The target is a PadR family transcriptional regulator from the TACK group of archaea.

Target sequence: MSAAYRRLIRKLTVENLWLYVLSLLKREPLYGYEVGEKIKKNFGFKPGKVTCYIVLHKLESEGLISSKHSPEKTRNTRSLGPQRKYYVLTAKGEKALERAKSFLKKLSQEL

The site combines a helical surface, bearing both hydrophobic and basic side chains, with nearby loops and a strand residue. The binder is an 86-residue minibinder that faces it with a β-sheet.

Starting binder sequence: SNLSPEARAAFSEERMKQALISSKAEMIRKGITAMTAIVKDKNGLPVPAEIELQSDGWVGVMVQHGDRMFAFLLDTDGNIEAWAFN

In silico complex, binder last:
Amino acid sequence: MSAAYRRLIRKLTVENLWLYVLSLLKREPLYGYEVGEKIKKNFGFKPGKVTCYIVLHKLESEGLISSKHSPEKTRNTRSLGPQRKYYVLTAKGEKALERAKSFLKKLSQEL
Amino acid sequence: SNLSPEARAAFSEERMKQALISSKAEMIRKGITAMTAIVKDKNGLPVPAEIELQSDGWVGVMVQHGDRMFAFLLDTDGNIEAWAFN
């Protein structure tokens, strides 16, 4: 497998993690701690934990996703990580995902 | 480099970058992917940090400083970014 191809895959997966995050959230809301394993299960690569946190933060600051703390966290949770935010896809996020999918489809047809 | 204003106010970009480079080398030598290290804030105060060598070769850090959590990422090209969370 060529170095160029490995570089392409890295660019399309971990370096554009937002595509996979939004795709998962279009299917169902997720806790932040679930995102990495769900990406592995559904797309076959495992993102770094810190990378996931930063991507989720960036997406929320851009309005592509939104979050709130889980009601279960406030009742009796044994975990105290920053990952207990519960994320949903916004209308802006769905639009951004569909635009990206259209671009990738067109690109694939033209190569 | 792309440090948020909050991260730039609390930490030296250069000092953090060197700490992450050193930690990456140590983790590779020891065959580990996680470690705790002491980093210094802008005033020289020691702060514990959790450092992760990610599968893509990037190095990630989570560090609590004051009432904020900070995240740093060092990519394989040596570029660093940082974000502050509430």

The helical part of the site comprises target Glu15, Lys49, Val50, Thr51, Tyr53, Ile54, His57 and Lys58. Target Gly48 and Ser79 through Arg84 lie in loops, and Lys85 in a strand. Below, residues not assigned to the target belong to the binder. All structures are modeled, so every binding effect is a prediction rather than a measurement.

If the starting binder takes on Glu14Lys + Ala19Ile + Gly78Lys, its engagement with the target will likely be enhanced. Positions 14 and 19 sit in helix 2 and position 78 in strand 5, and none holds a lasting target contact before or after. Elsewhere, Met62 loses its packing against target Val50, so the contacts do not explain the gain. All three replacements are carried forward.

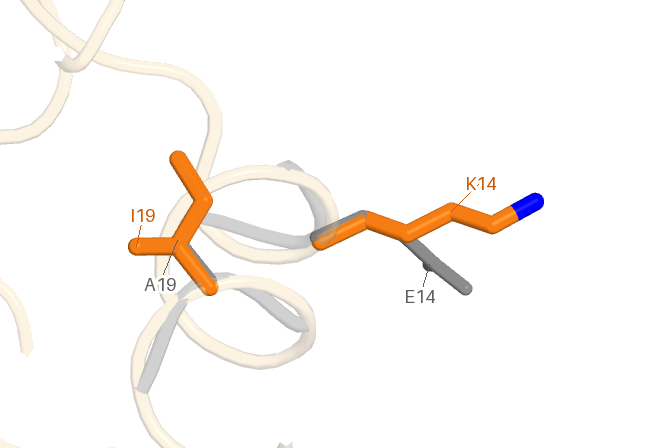
Glu14Lys + Ala19Ile, with the old binder laid onto the new pose, old side chains gray and new ones orange; target residues, blue in close-ups, are too distant to appear. Dashes in these pictures mark polar contacts in a single prediction; the description keeps to bonds found in a majority of the models.

With Val61Ala + Leu73Pro + Phe85Arg in place, predicted binding falls sharply. Arg85, in the terminal loop, still lies against target Tyr53 and adds a hydrogen bond to target His57 and a salt bridge to target Glu60, but it approaches the like charge of target Lys85. Asp56 loses its salt bridge to target Lys58. Pro73 still meets target Ile54, though proline lacks a backbone NH and may unsettle strand 4. The candidate is dropped.

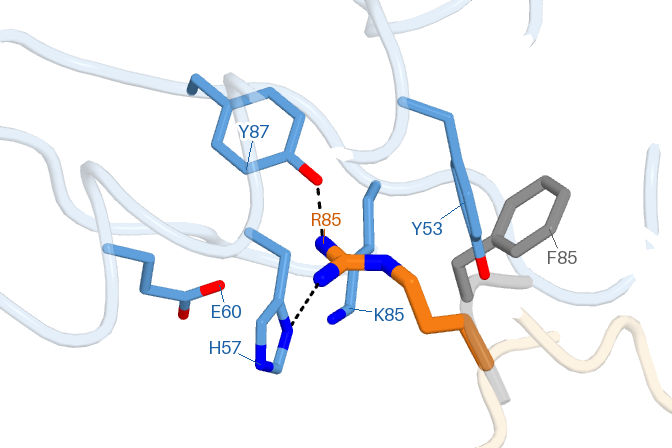
Phe85Arg with target Tyr53, His57, Glu60, Lys85 and Tyr87.

Predicted consequence of Met62Leu + Ala84Arg: strengthened binding. In strand 3, Leu62 keeps methionine's contacts with target Lys49 and Tyr53 and also reaches target Val50. In strand 5, Arg84 grazes target Lys85, where alanine had no stable contact. Branched leucine may fit this hydrophobic patch better, although the two effects cannot be separated. Both replacements join the best design so far.

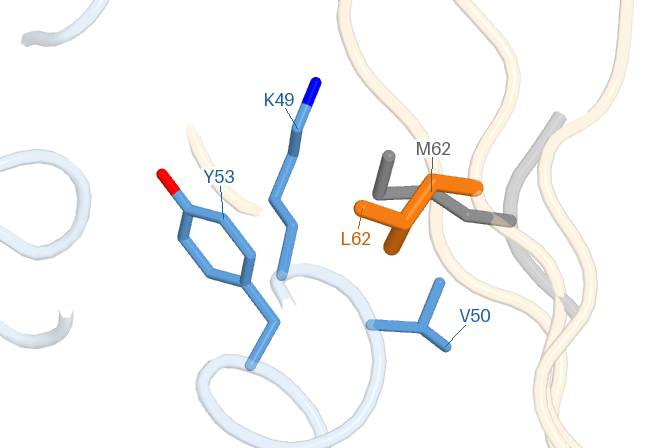
Met62Leu with target Lys49, Val50 and Tyr53.

If the binder takes on Arg84Tyr, its engagement will likely be impaired. Arginine's glancing contact with target Lys85 disappears, and tyrosine finds no regular partner. A long, flexible side chain may suit this edge of the interface better than a ring, but so faint a contact explains little. Arg84 stays.

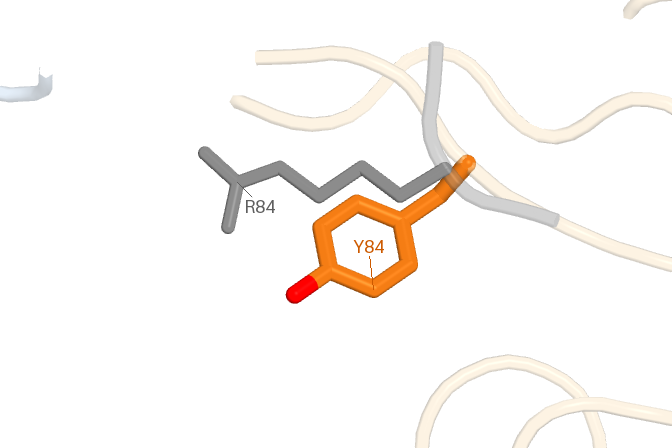
Arg84Tyr, with no target residue near enough to draw.

With Glu50Val + Glu52Ile + Gly60Lys in place, computed binding falls steeply, and the complex cannot be modeled reliably. In the best design so far, Glu50 in strand 2 forms a salt bridge with target Lys49. Nearby Glu52 hydrogen-bonds to the backbone of target Lys49, Val50 and Thr51, and to that threonine's side chain. Hydrophobic residues can do neither job, and lysine adds bulk where Gly60 lies close to target Val50 and Ile54. None is kept.

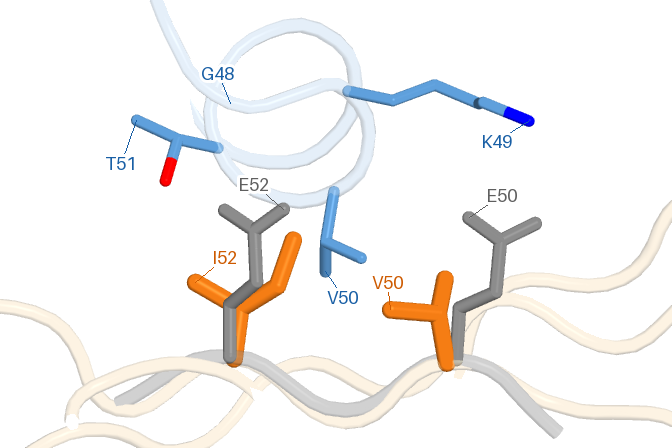
Glu50Val + Glu52Ile laid onto the earlier design's pose, with target Gly48, Lys49, Val50 and Thr51.

Expected consequence of Ser55Lys: greatly weakened binding. Ser55 sits in a loop, resting against target Glu15. Lysine might seem a natural partner for that acid, yet the candidate has no dependable placement on the target. The space may be too tight, or the added positive charge may be unwelcome on a largely basic site. Serine stays.

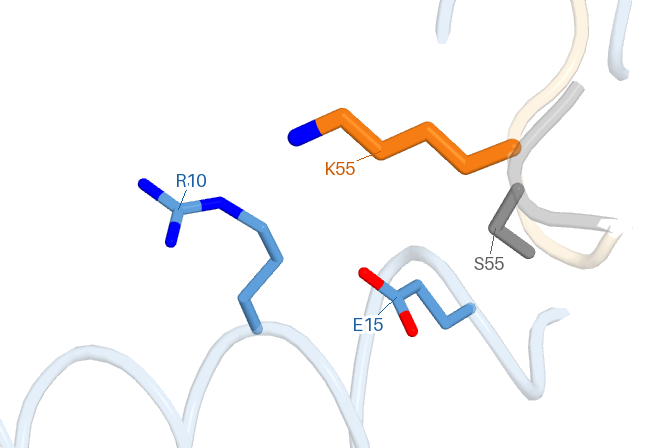
Ser55Lys laid onto the earlier design's pose, with target Arg10 and Glu15.

If the binder takes on Glu81Asn + Trp83Ser + Asn86Gln, its hold on the target will likely be weaker. In strand 5, Trp83 covers target Ile54 and His57, whereas serine only brushes target Lys85. Asn81 still touches target His57 but lacks glutamate's hydrogen bond, and Glu52 and Leu62 lose contacts with target Val50. New packing by Gln86 against target Arg84, and by Trp58 and Leu73 on the target helix, apparently does not compensate. The candidate is set aside.

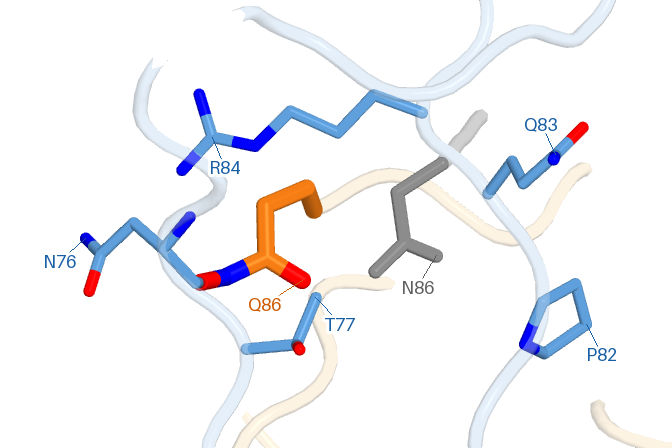
Asn86Gln with target Asn76, Thr77, Pro82, Gln83 and Arg84.

With Glu52Asp + Asp56Glu in place, predicted binding drops a long way, and no trustworthy complex emerges. Both charges are preserved, which points to geometry. Aspartate at 52 may be too short to reach the backbone of target Lys49 through Thr51, while glutamate at loop position 56 may misplace the salt bridge to target Lys58. Either could be responsible, and neither is kept.

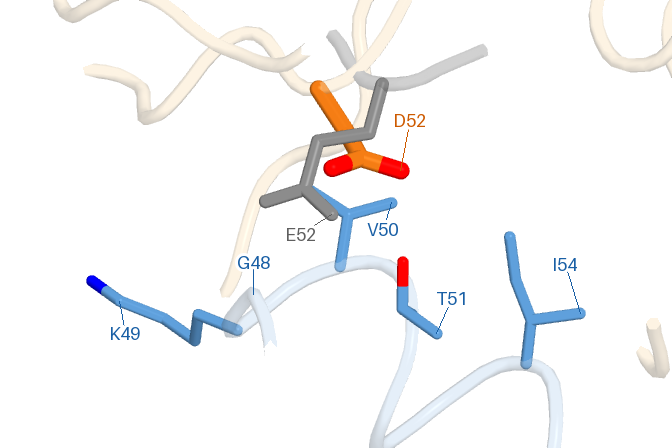
Glu52Asp laid onto the earlier design's pose, with target Gly48 through Thr51 and Ile54.

Modeled consequence of Gly60Met: much weaker binding. Gly60, in strand 3, is in faint contact with target Val50 and Ile54, and with methionine the binder's position becomes uncertain. Although those neighbors are hydrophobic, the absence of a side chain probably lets the sheet lie close to the target helix. Glycine stays.

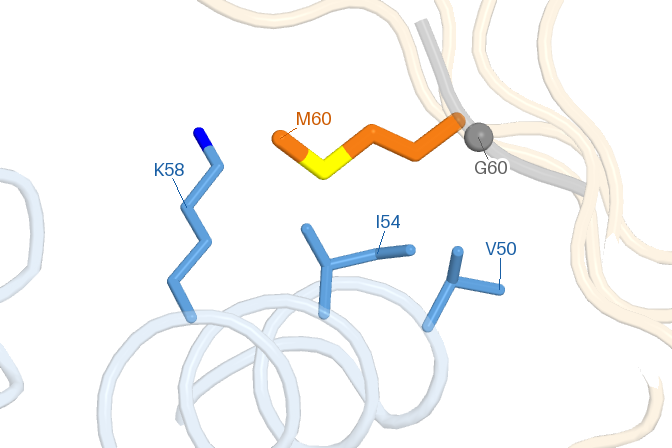
Gly60Met with target Val50, Ile54 and Lys58.

If the binder takes on Leu62Phe + Leu73Ala, its engagement will likely be reduced. Phe62 retains contact with target Lys49 but loses target Val50 and Tyr53, and Ala73 no longer reaches target Ile54. Glu81 also stops packing against target His57. One side chain grows and the other shrinks, yet both lose hydrophobic contact, suggesting that shape matters more than bulk. Both leucines stay.

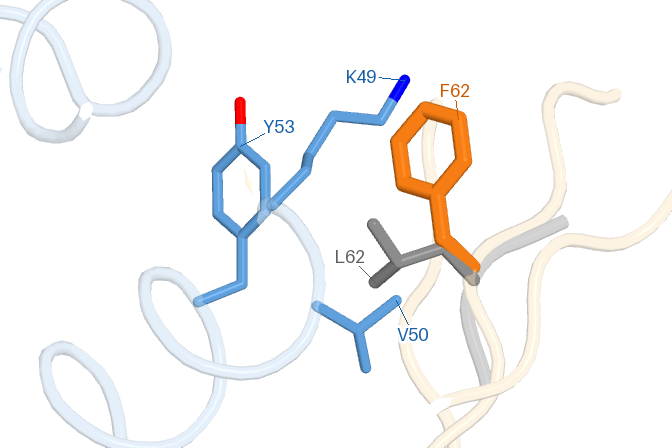
Leu62Phe with target Lys49, Val50 and Tyr53.

With Glu52Lys in place, expected binding falls sharply, leaving no credible bound arrangement. Glu52 accepts hydrogen bonds at the start of a target helix, where exposed backbone NH groups and the helix dipole favor a negative charge. Lysine's side chain cannot accept those bonds and brings positive charge toward target Lys49, which plausibly explains the loss. Glutamate is retained.

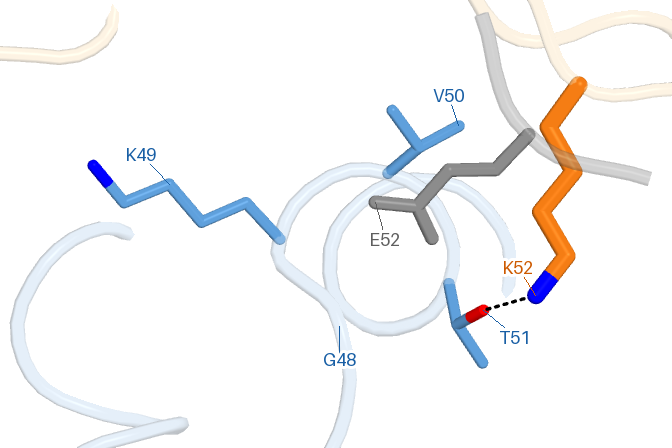
Glu52Lys with target Gly48, Lys49, Val50 and Thr51.

Predicted consequence of Phe85Val: strengthened binding. Valine rests against target Tyr53 as phenylalanine does, so this contact needs no aromatic ring. The only other change is that Glu81 loses its packing against target His57, which leaves the gain unexplained by contacts. Val85 is carried forward.

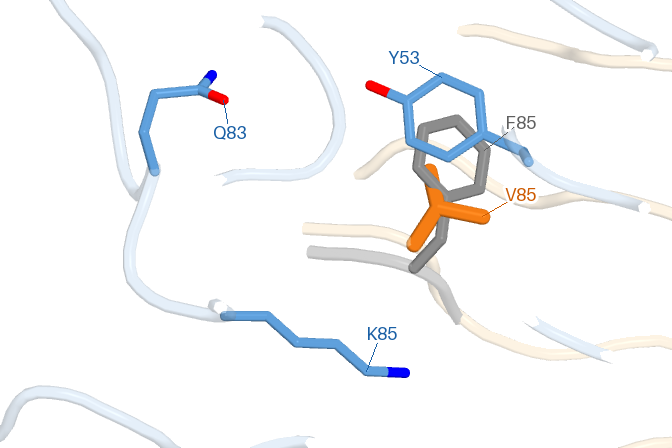
Phe85Val with target Tyr53, Gln83 and Lys85.

If the binder takes on Glu52Gln + Leu62Lys + Met69Arg, its engagement will likely be severely impaired. The model yields no reliable complex. Gln52 removes the charge facing the target helix's first turn, Lys62 puts a cation where leucine meets target Lys49 and Tyr53, and Arg69 adds another in strand 4 near that tyrosine. Together they may repel this basic surface. The best design so far is unchanged.

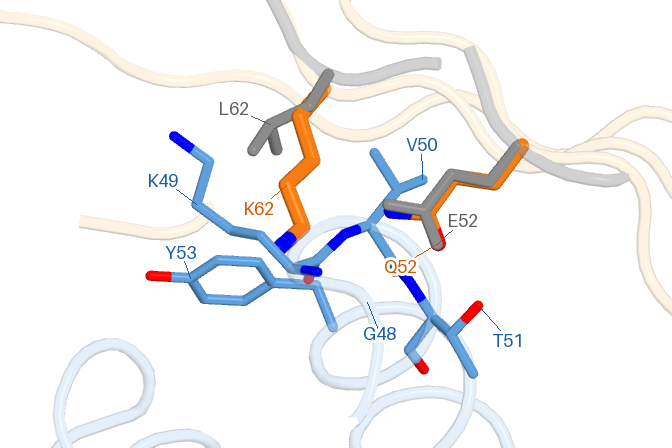
Glu52Gln + Leu62Lys laid onto the earlier design's pose, with target Gly48 through Thr51 and Tyr53.

With Asp56Met + Arg84Asp in place, computed binding falls heavily, and the binder cannot be placed with confidence. Methionine cannot reproduce the salt bridge from Asp56 to target Lys58. In the best design so far, Arg84 hydrogen-bonds to target Lys85 through its backbone. Aspartate could do so in principle, but it is a poor strand former and may disturb the local shape. Neither replacement is kept.

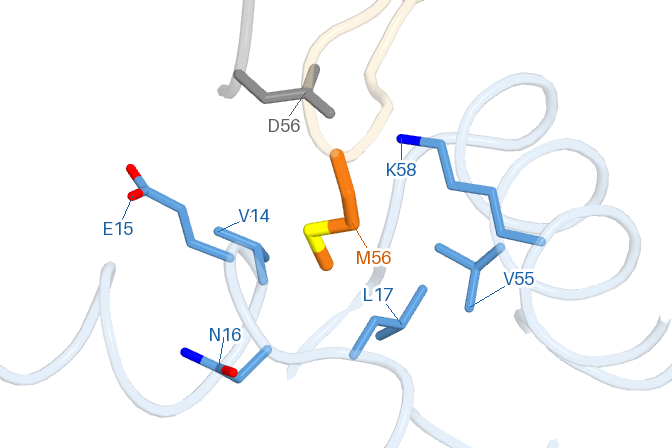
Asp56Met laid onto the earlier design's pose, with target Val14 through Leu17, Val55 and Lys58.

Expected consequence of Ser23Ala + Glu81Ser: roughly preserved binding. Position 23, in helix 2, has no persistent target contact with either residue. Ser81 only skims target His57, giving up glutamate's hydrogen bond. That bond seems to contribute little, unless Ala23 offsets its loss. With no clear gain, the candidate is not adopted.

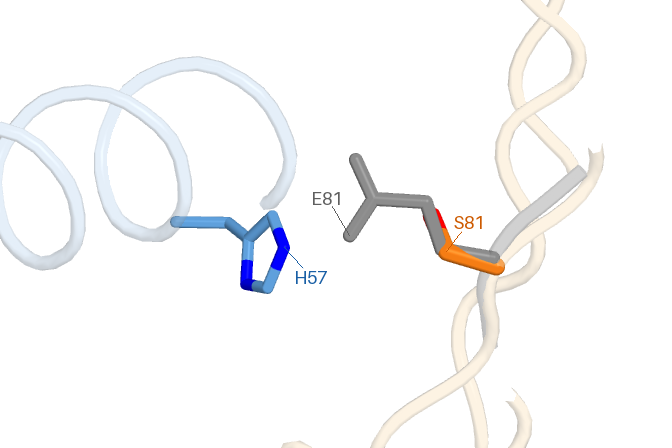
Glu81Ser with target His57.

If the binder takes on Val61Ala + Arg84Pro + Asn86Gln, its engagement will likely stay about the same. Position 61, in strand 3, grazes target Val50 either way. Pro84 gives up the backbone hydrogen bond to target Lys85 but remains near it, and Gln86 trades light contacts with target Pro82, Gln83 and Lys85 for a brush with target Arg84. These peripheral contacts appear adaptable. The best design so far stands.

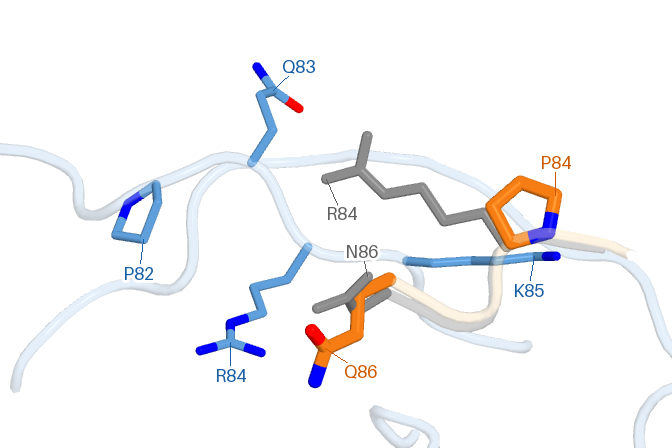
Arg84Pro + Asn86Gln with target Pro82, Gln83, Arg84 and Lys85.

With Glu52Ile + Asp56Leu + Leu62Ile in place, predicted binding falls steeply. Ile52 touches target Val50 but makes none of glutamate's hydrogen bonds. Leu56 loses the salt bridge to target Lys58, and Glu50 loses its own to target Lys49. Ile62 lies against target Val50 and Tyr53, but hydrophobic packing seems unable to stand in for the polar anchors. The candidate is dropped.

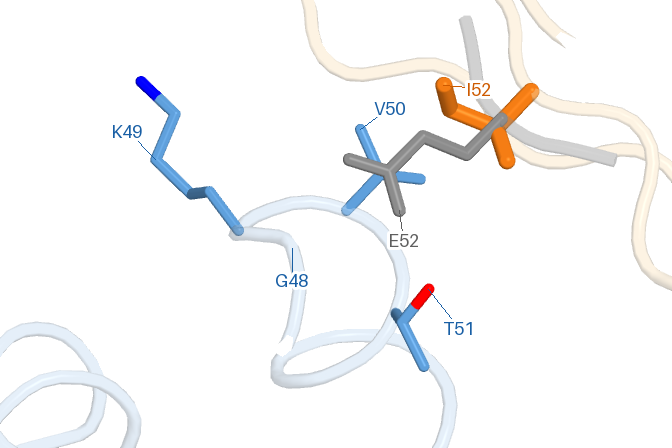
Glu52Ile with target Gly48, Lys49, Val50 and Thr51.

Modeled consequence of Trp58Glu + Val61Ala: strengthened binding. In strand 3, Trp58 leans against target Lys58, whereas Glu58 forms a salt bridge with it, alongside Asp56. Ala61 keeps the same faint contact with target Val50. The new charge pair is a plausible reason for the gain, though neither replacement is tested alone. Both are carried forward.

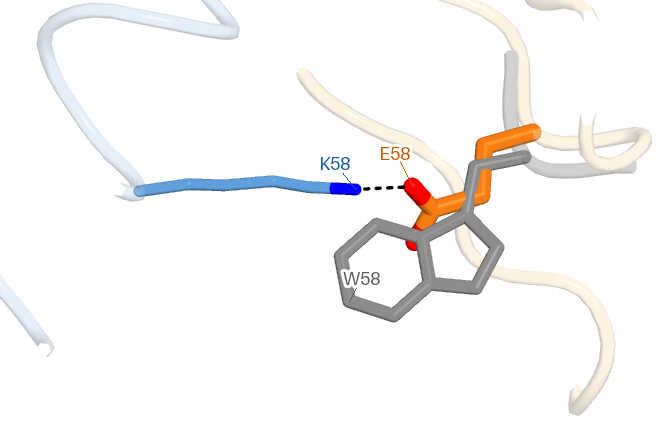
Trp58Glu with target Lys58.

The best design overall carries Glu14Lys + Ala19Ile + Trp58Glu + Val61Ala + Met62Leu + Gly78Lys + Ala84Arg + Phe85Val. It is predicted to bind far better than the starting binder, and its interface is modeled with confidence.

Final binder sequence: SNLSPEARAAFSEKRMKQILISSKAEMIRKGITAMTAIVKDKNGLPVPAEIELQSDGEVGALVQHGDRMFAFLLDTDKNIEAWRVN

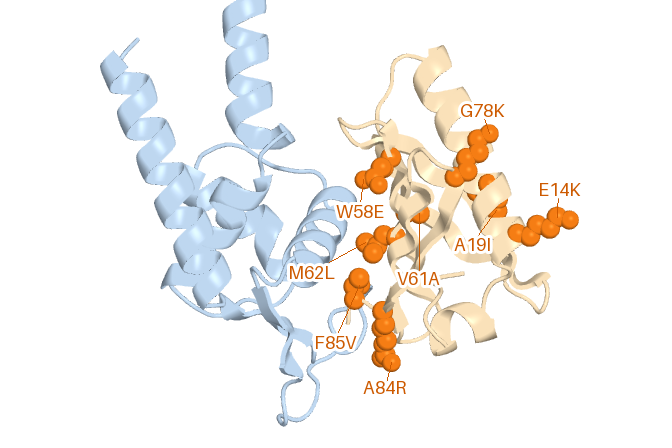
The whole final complex, with the target pale blue, the binder pale orange and side chains that differ from the start as orange spheres.

Against this target, the predictions favor a sheet that combines precisely placed acids with close hydrophobic packing. The clearest anchor is Glu52, which caps the helix at target Lys49 through Thr51, with Gln54 also bonding to that threonine. Every candidate that alters Glu52 fares far worse. The favored design also pairs Glu50 with target Lys49, and Asp56 and Glu58 with target Lys58.

For packing, the models favor aliphatic Leu62 and Val85 against target Tyr53, Leu73 against target Ile54, and the broad ring of Trp83 across target Ile54 and His57. Small residues are preferred at Gly60 and Ser55. Positions 61, 81 and 86 appear more tolerant, while position 84 accepts arginine, or proline in one combination, better than tyrosine.

The predictions argue against lysine at 52 or 55 and a bulky side chain at 60. Less directly, since the evidence comes from combined replacements, they also disfavor changing the length of the acids at 52 and 56, exchanging them for hydrophobic residues, putting proline at 73, and trimming the side chains that cover target Ile54.